Engineer: What is the target, and which part of it does the antibody address?

Analyst: It is a carboxypeptidase regulatory-like domain-containing protein from Ramlibacter, possibly shown as just one domain. Structures and binding changes alike are computed with a structure prediction model, not measured in a lab, so whether any design really binds is unknown.

Engineer: These are the sequences, with the binder given as an antibody Fv, heavy and light variable domains. Numbering runs sequentially along each chain.

Target sequence: MMKQYLILAVLCQAAALACAQSAPAARGDASAAKFVCGGVGQDEQEKFKHDAASHNALVTFATPGGAYVAGVDVKVSDSGGKLLTQGRCEGPLMLLDVPGSGRFRIDAAYGGQQQGKDVQLGGSTPARISFVWNAR

Starting design: VH: EVQLVESGGGLVQPDGSLRLSCAVSGYDSDGTDILNWIRQTPGKGLEWVASVILYEYIIYNPSVKGRITISRDGSKNTFYLQMNSLRAEDTAVYYCAKGSSLFGGNYIDVWGQGTLVTVSS VL: DIQLTQSPSSLSASVGDRVTITCRASKSTSDDSDGGLNWYQQKPGRAPKLLIYAASKLQSGVPSRFSGSGSGTHFTLTISSLQPEDFATYYCQQSGDYTRTFGQGTKVEIK

Modelled complex:
Amino acid sequence: MMKQYLILAVLCQAAALACAQSAPAARGDASAAKFVCGGVGQDEQEKFKHDAASHNALVTFATPGGAYVAGVDVKVSDSGGKLLTQGRCEGPLMLLDVPGSGRFRIDAAYGGQQQGKDVQLGGSTPARISFVWNAR
Amino acid sequence: EVQLVESGGGLVQPDGSLRLSCAVSGYDSDGTDILNWIRQTPGKGLEWVASVILYEYIIYNPSVKGRITISRDGSKNTFYLQMNSLRAEDTAVYYCAKGSSLFGGNYIDVWGQGTLVTVSS
Amino acid sequence: DIQLTQSPSSLSASVGDRVTITCRASKSTSDDSDGGLNWYQQKPGRAPKLLIYAASKLQSGVPSRFSGSGSGTHFTLTISSLQPEDFATYYCQQSGDYTRTFGQGTKVEIK
Repeated sequence: MMKQYLILAVLCQAAALACAQSAPAARGDASAAKFVCGGVGQDEQEKFKHDAASHNALVTFATPGGAYVAGVDVKVSDSGGKLLTQGRCEGPLMLLDVPGSGRFRIDAAYGGQQQGKDVQLGGSTPARISFVWNAR
Repeated sequence: EVQLVESGGGLVQPDGSLRLSCAVSGYDSDGTDILNWIRQTPGKGLEWVASVILYEYIIYNPSVKGRITISRDGSKNTFYLQMNSLRAEDTAVYYCAKGSSLFGGNYIDVWGQGTLVTVSS
Repeated sequence: DIQLTQSPSSLSASVGDRVTITCRASKSTSDDSDGGLNWYQQKPGRAPKLLIYAASKLQSGVPSRFSGSGSGTHFTLTISSLQPEDFATYYCQQSGDYTRTFGQGTKVEIK
């Protein structure tokens, strides 16, 4: 029974599952960060804004004029710099969950320009985070 | 429903200063992505002045940059328009207005009733 | 900066008339056909009210006699059967970049 748990943990790391990627987890937490992107269209934008209450953060990607952008490359890291999750966000809105609570770093790249923000996540209210780039 | 109420208008001398307020209320007030200041004169019609994007990014019409600044009460849904070095052409009704975002475009769907600023000697 | 010119500047019409107002942009307002062009109605002493957004989409609560069309640099607002409450000034507004520009307005008056 205990040996089968170890095999599953290794297979999760080898299978690149979002919740169990590479590092051993005290609570399964270091590799349990997840995000989902969307908000293409007004109805989906309203759904994401509503759903933010059940997530650790709502992240928004926009231009200085307030128009939404998509195709943002995202990395989320813990306070020690360990990469927890990454991917391309195909919509302007991102719902993010992190393991536990604490300080995290979100790096976002659009149009060859990278920005990073250190944020406190995992509290009782969702964080609202924005990244704004000049549209080129 | 979202409501916007402007205040602080009045008569001011040229080169004077005035601070306008916009109080935002309603069930959707925390979800307002874009707050705009727009002014209207009989001669120039409607003119965009400034916006706050996503509660933190501020953009100004170049024609007013350096004389007009926008700010926000951090814990309150109140936005301010600080106007300095006022000129006769700044005489207008000033509106605050809620915008919404789309890919490639924005629209303004809720307007306050406006506050009059008159710049005269 | 994108400049918007409305035509006509004013018109006189009767209740029941079909009214068409045009808005011409100095540059294309977006890369797609329904860009960021919006239409507003304003009555004297009142704030503007959104009618049409994204060139052709009707705002909630706006009567279906209002319609918008166009793309690129040419846009129209149509009122299919003018009602007494439609006598007002109409403005177009571009929203295809982070600056905003309004047309000079079209006043619709009782004939």

Analyst: The site combines a helix carrying target Q42, Q45, E46, K49 and H50, strands including T60, G66, Y68, K117, R128 and S130, and loops around P64, G65 and N134 to R136. It offers positive charge, exposed backbone and small greasy patches. In the starting design, the first reference, H:D33 forms a salt bridge with target K49 and H:E56 one with target K117. H:F103 packs across target V40, Y68, V69, A70 and P92.

Engineer: Take H:D33N + H:Y57F + H:N106R + L:Y98F, one edit in each heavy CDR and one in CDR-L3. What happens?

Analyst: This variant ranks far worse, and the reference stands. H:D33 holds target K49, H:Y57 packs on target P64 and V132, H:N106 hydrogen-bonds to the backbone of target G65, and L:Y98 packs on target P64. The model finds no trustworthy placement for the variant, so its new contacts can't be read. Losing the negative charge opposite target K49 may contribute, but four edits share the result.

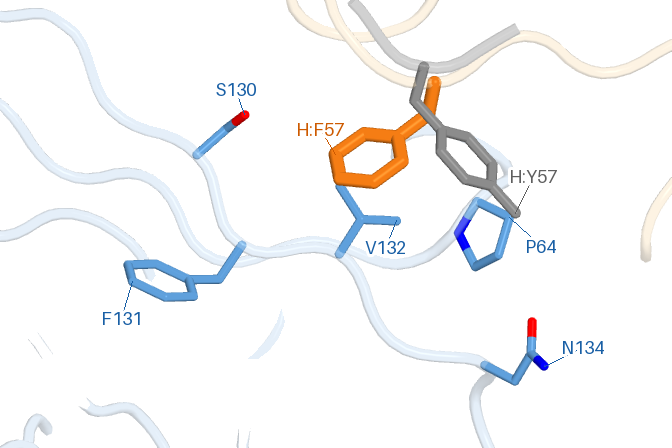
H:Y57F laid onto the earlier design's pose near target P64, S130, F131, V132 and N134, with the old side chain gray, the new one orange and the target blue. These views use one predicted model apiece and draw its polar contacts as dashes; some don't hold up in repeat predictions, and the text doesn't count them.

Engineer: Now H:G31N in CDR-H1 + H:N106S in CDR-H3, from the same reference?

Analyst: Predicted binding is greatly improved, and both edits carry forward. H:G31 has no steady contact, whereas H:N31 packs on target K49 and hydrogen-bonds to its backbone and to target R128. H:S106 only grazes target G65, losing the old hydrogen bond there. The gain plausibly comes from the polar side chain that glycine lacks, though the edits aren't separated.

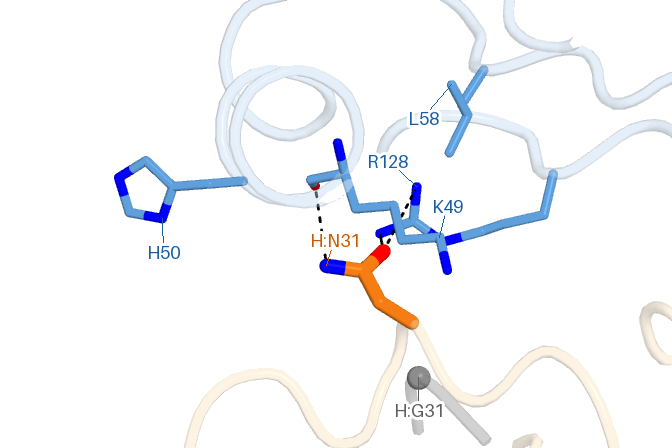
H:G31N beside target K49, H50, L58 and R128.

Engineer: With those two in the reference, what do H:I34P in CDR-H1 + L:Y53E in the light framework do?

Analyst: Computed binding goes down sharply, so neither is kept. H:I34 lightly touches target G65 and G66, while L:Y53 packs on and hydrogen-bonds to target Q42. No reliable arrangement emerges for the variant. Proline's rigidity might disturb CDR-H1, but the contacts can't confirm that or divide the blame.

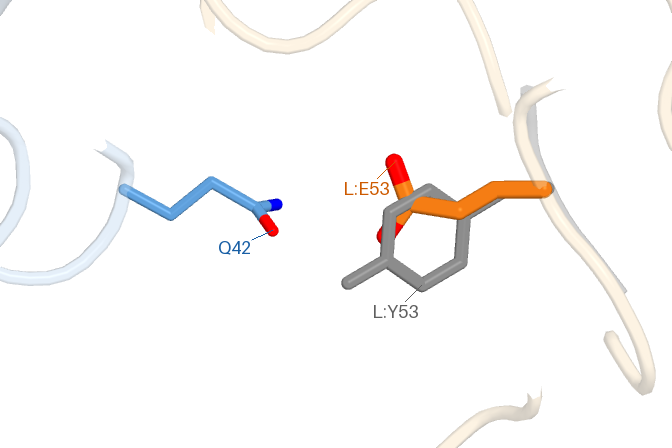
L:Y53E laid onto the earlier design's pose beside target Q42.

Engineer: What about H:D33L in CDR-H1 + L:K57R in CDR-L2?

Analyst: The variant ranks worse, and the reference is unchanged. H:D33 pairs with target K49 and hydrogen-bonds to target Y68; H:L33 keeps no steady contact. L:57 has none before or after. The binder shifts, and H:N31 trades its contacts with target K49 for others at target L58 and T60. The likely reason is that leucine cannot replace aspartate's charge opposite a lysine.

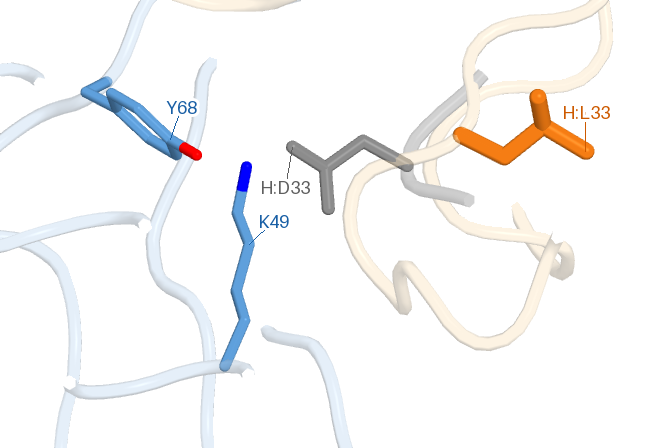
H:D33L with target K49 and Y68.

Engineer: Next is H:I53L in CDR-H2 + H:G104F + H:Y107N in CDR-H3 + L:R100S in CDR-L3.

Analyst: That combination is predicted to be very harmful and is dropped. H:I53 lightly touches target T63 to G66, and H:G104 grazes target A67. H:Y107 hydrogen-bonds to target Q42, and L:R100 to the backbone of target G65. The variant has no dependable predicted placement, so the contacts don't show which of the four edits matters.

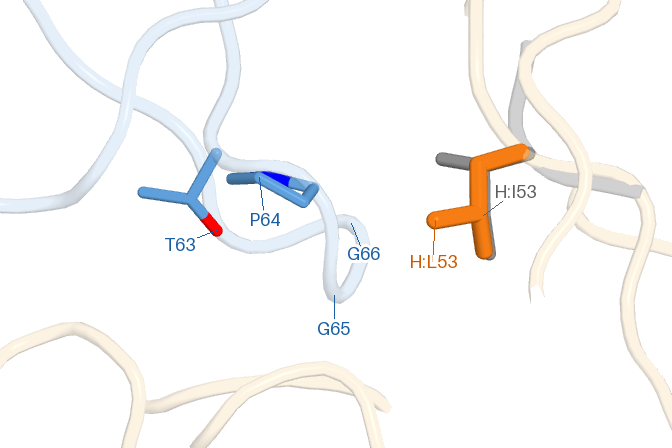
H:I53L laid onto the earlier design's pose near target T63, P64, G65 and G66.

Engineer: And H:I53H + H:E56Q, both in CDR-H2?

Analyst: Ranks far worse; the reference holds. H:E56 makes a salt bridge with target K117 and a hydrogen bond to target S130, while H:I53 sits lightly against target T63 to G66. Again the model settles on no credible interface. Glutamine is neutral, so loss of the charge pairing is a reasonable suspect, but histidine at H:53 is a confounder.

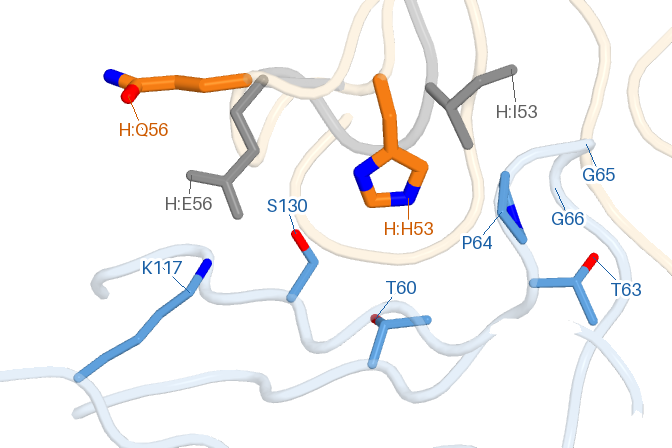
H:I53H and H:E56Q laid onto the earlier design's pose, with target T60, T63, P64, G65, G66, K117 and S130.

Engineer: Does H:N31I in CDR-H1 + H:Y107V in CDR-H3 fare differently?

Analyst: No, predicted binding is strongly reduced, and H:N31 and H:Y107 stay. H:I31 still packs on target K49 but loses the hydrogen bonds to that residue's backbone and to target R128. H:V107 loses the one to target Q42. H:F103 also gives up target V40, V69 and A70. Both new side chains are purely hydrophobic, which probably explains the lost polar contacts.

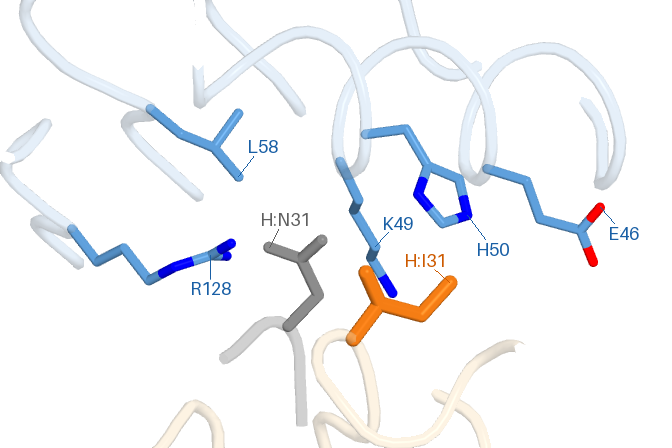
H:N31I with target E46, K49, H50, L58 and R128.

Engineer: How about H:Y107R in CDR-H3 + L:Y53I in the light framework?

Analyst: Computed binding goes down by a large margin, so the reference remains. Both tyrosines hydrogen-bond to target Q42, and neither replacement keeps a steady contact. The binder moves, H:N31 loses its hydrogen bonds to target K49 and R128, and L:Y98 picks up target R136. Isoleucine's side chain cannot hydrogen-bond, which may account for part of the loss; arginine's can, yet it finds no partner here.

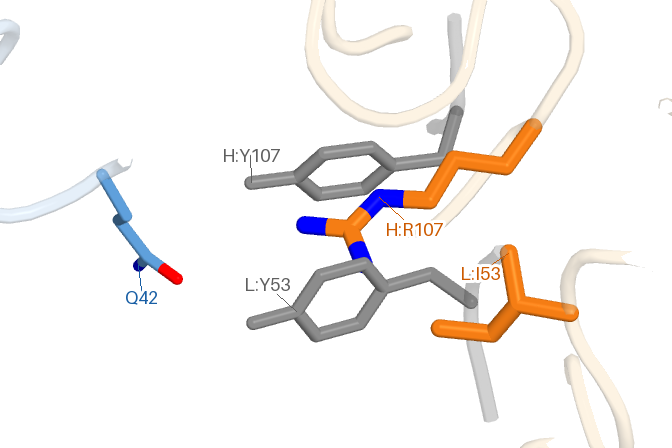
H:Y107R and L:Y53I around target Q42.

Engineer: Then H:Y27W in CDR-H1 + H:S101G in CDR-H3?

Analyst: Worse than the reference, which stays. H:Y27 packs on and hydrogen-bonds to target H50, but H:W27 has no steady contact. H:S101 hydrogen-bonds to the backbone of target G66 and packs on target Y68; H:G101 only brushes that area. Glycine has no side chain to make that bond, a likely part of the loss. H:I34 packing on target G66 doesn't offset it.

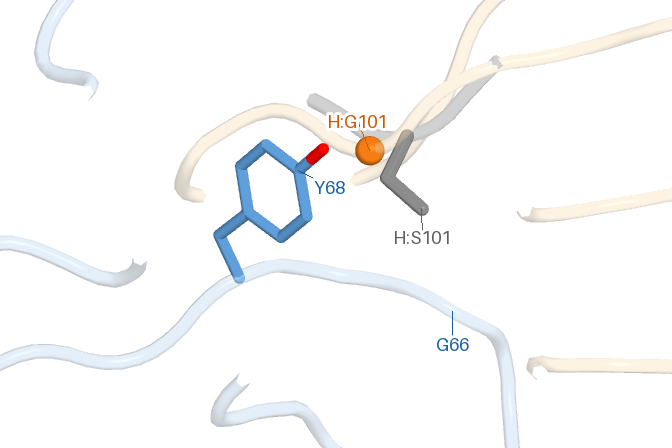
H:S101G with target G66 and Y68.

Engineer: Consider H:I53V + H:I59V in CDR-H2, L:D32E in CDR-L1 and L:S95N in CDR-L3.

Analyst: Predicted binding is improved, and all four edits join the reference. Both valines keep light contact around target P64, and L:E32 has no steady contact. L:N95 gains a hydrogen bond to the backbone of target G65, as does H:S106. Meanwhile H:Y107 and L:Y53 lose target Q42. Asparagine's longer polar side chain may help at L:95, but nothing isolates it.

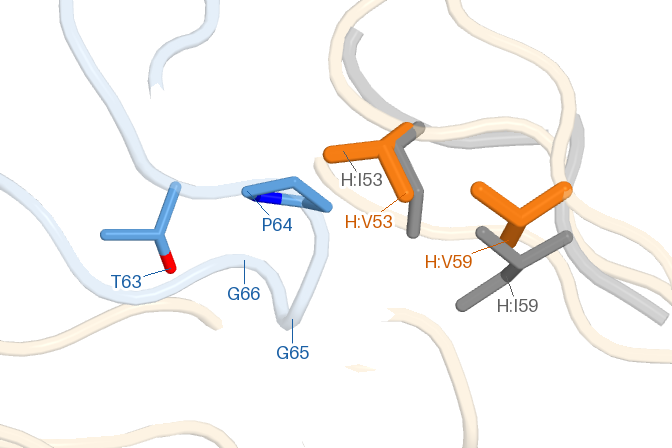
H:I53V and H:I59V near target T63, P64, G65 and G66.

Engineer: From that reference, what do H:L54A in CDR-H2 + H:F103V in CDR-H3 do?

Analyst: The variant ranks better, and both edits are carried forward. H:A54 gives up packing on target A62 and S130 but keeps target T60 and its backbone hydrogen bond to target S130. H:V103 keeps only target A70 and P92. In exchange, H:I34 and H:V53 pack on target G66, and H:V59 on target P64. Smaller side chains may let these neighbors sit closer, though that is an inference.

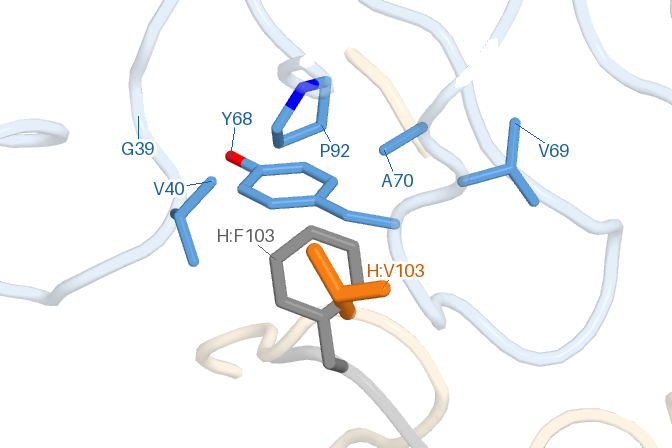
H:F103V with target G39, V40, Y68, V69, A70 and P92.

Engineer: Now H:S106P in CDR-H3, L:E32F in CDR-L1, and L:D97N + L:Y98W in CDR-L3.

Analyst: Predicted binding is reduced, so none is kept. H:P106 packs on target G66 and A67 but loses the hydrogen bond to the backbone of target G65. L:F32 loses a faint touch on target A135. L:N97 gains a backbone-to-backbone hydrogen bond with target G65. L:W98 keeps target P64 but loses target N134 and the hydrogen bond to the backbone of target A135. Proline's lack of a polar side chain fits the first loss; the overall drop is shared.

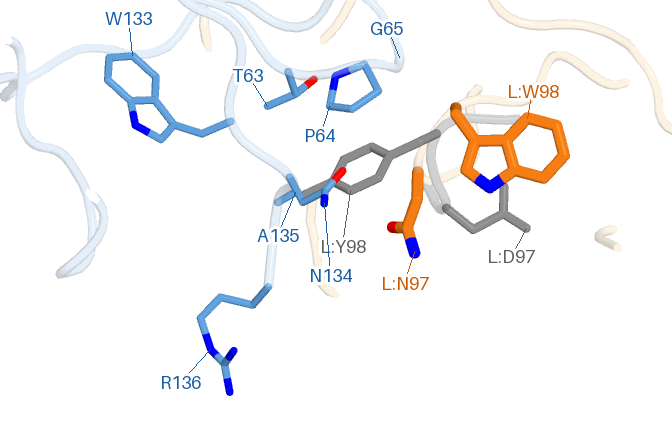
L:D97N and L:Y98W with target T63, P64, G65, W133, N134, A135 and R136.

Engineer: Does L:Y98W do better alongside H:I34V in CDR-H1, H:G104L in CDR-H3 and L:E32N in CDR-L1?

Analyst: It still ranks worse, and the reference stands. L:W98 again loses target N134 and A135. H:V34 touches target G66 less firmly, H:L104 loses a backbone-to-backbone hydrogen bond with target Y68, and L:N32 has no steady contact. Tryptophan lacks tyrosine's hydroxyl, which may explain the repeated loss at L:98, but other edits come along both times.

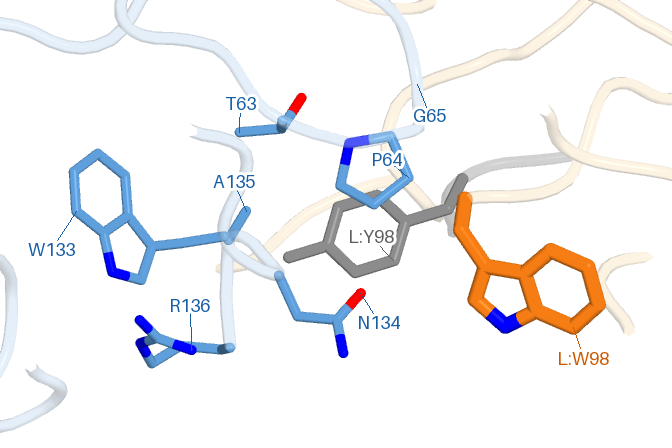
L:Y98W with target T63, P64, G65, W133, N134, A135 and R136.

Engineer: What about H:Y55T + H:E56S, neighbors in CDR-H2?

Analyst: Computed binding goes down, and both original residues stay. H:Y55 packs on target R128, which H:T55 hardly reaches. H:S56 retains a hydrogen bond to target S130 but loses the salt bridge with target K117. Serine carries no charge, so it cannot replace that pairing; how much each edit costs is unresolved.

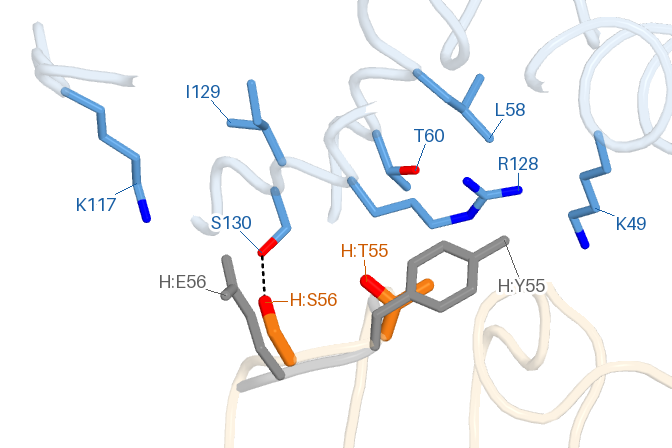
H:Y55T and H:E56S with target K49, L58, T60, K117, R128, I129 and S130.

Engineer: And H:D28V in CDR-H1 + H:S101L in CDR-H3?

Analyst: This is predicted to be very harmful, so the reference is untouched. H:D28 barely meets target E46, and H:V28 has no steady contact. H:L101 packs on target G66 but loses its hydrogen bonds to target Q45 and G66 and its packing on target Y68. The H:D33 salt bridge with target K49 also disappears, despite a new one from H:D30 to target R128. Leucine is bulkier and nonpolar, a poor substitute for serine here.

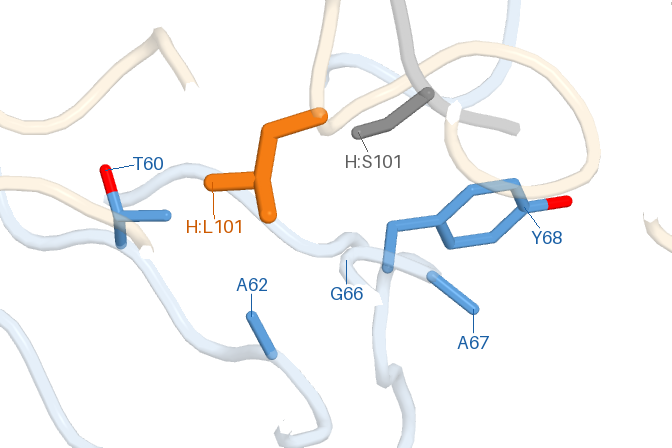
H:S101L with target T60, A62, G66, A67 and Y68.

Engineer: H:Y55F in CDR-H2 + L:G96Y in CDR-L3?

Analyst: Predicted binding is essentially unchanged, and the edits are not carried forward. H:F55 packs on target K49 and L58 as well as R128. L:Y96 only skims target A135, while L:Y98 loses target N134. Phenylalanine keeps the aromatic ring, which may be why the edit at H:55 appears harmless.

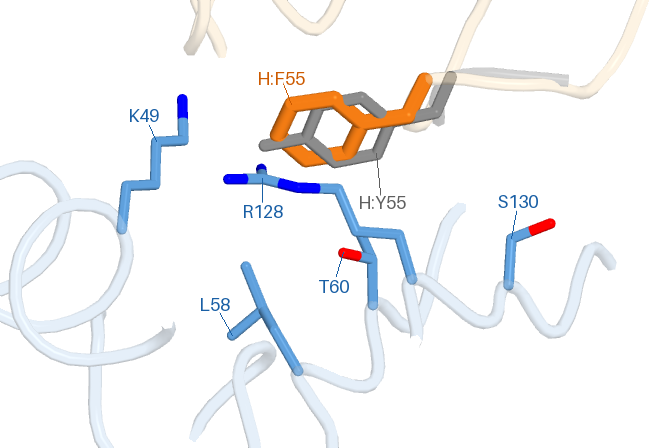
H:Y55F with target K49, L58, T60, R128 and S130.

Engineer: Finally, H:G104Y in CDR-H3 + L:D31F in CDR-L1?

Analyst: Predicted to be harmless, with no clear gain, so the reference stays. H:Y104 keeps the backbone-to-backbone hydrogen bond with target Y68 and adds packing on target V69. L:F31 packs on target T63, Y110 and A135. L:Y98 loses target N134. The added aromatic contacts bring no clear benefit, and the contacts don't say why.

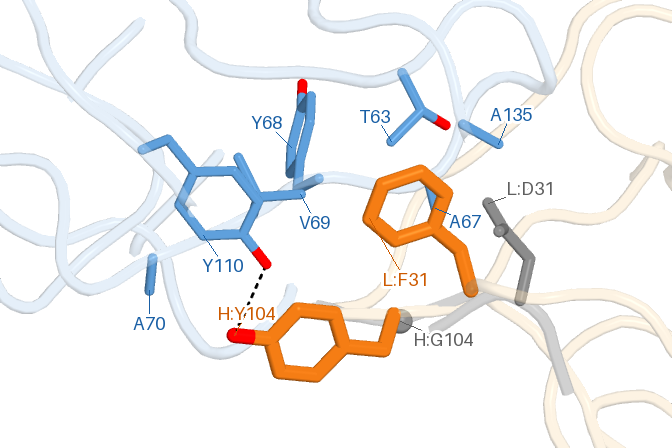
H:G104Y and L:D31F with target T63, A67, Y68, V69, A70, Y110 and A135.

Engineer: Which design is best overall?

Analyst: The one containing H:G31N, H:N106S, H:I53V, H:I59V, L:D32E, L:S95N, H:L54A and H:F103V. It ranks far better than the starting design in the predictions.

Final design: VH: EVQLVESGGGLVQPDGSLRLSCAVSGYDSDNTDILNWIRQTPGKGLEWVASVVAYEYIVYNPSVKGRITISRDGSKNTFYLQMNSLRAEDTAVYYCAKGSSLVGGSYIDVWGQGTLVTVSS VL: DIQLTQSPSSLSASVGDRVTITCRASKSTSDESDGGLNWYQQKPGRAPKLLIYAASKLQSGVPSRFSGSGSGTHFTLTISSLQPEDFATYYCQQNGDYTRTFGQGTKVEIK

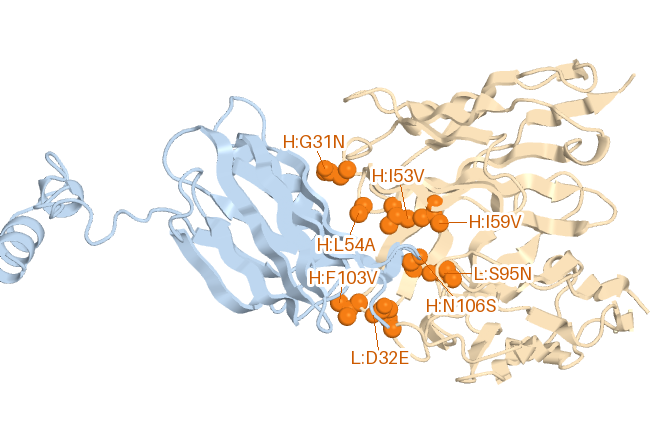
The whole final complex, with the target pale blue, the binder pale orange, and side chains that differ from the start shown as orange spheres.

Engineer: So what does this target want from a binder?

Analyst: The predictions favor acidic side chains facing its lysines: H:D33 at target K49 and H:E56 at target K117. Every neutral replacement tried at either position ranks worse, though always with another edit alongside. They also favor polar H:N31 near target K49 and R128, and an aromatic residue at H:55 against target R128, where phenylalanine seems tolerated but threonine coincides with a loss.

Around target G65, G66 and Y68, small and polar works well. H:S101 looks better than glycine or leucine, and H:S106 sits in the best design while proline and arginine appear only in losing variants. Compact hydrophobics suit H:53, H:54, H:59 and H:103. On the light chain, L:N95 accompanies a gain, and L:Y98 is worth keeping, since phenylalanine and tryptophan appear only in variants that rank worse.

H:Y107 deserves caution: all three replacements accompany large losses, yet one improved variant loses its hydrogen bond to target Q42. At H:104, tyrosine looks harmless, while leucine and phenylalanine occur in losing groups.

What to avoid, then, is neutralizing the acids, putting greasy side chains where polar ones meet the target, and assuming that more packing means better predicted binding. Because edits came in groups, these are leanings to test one position at a time.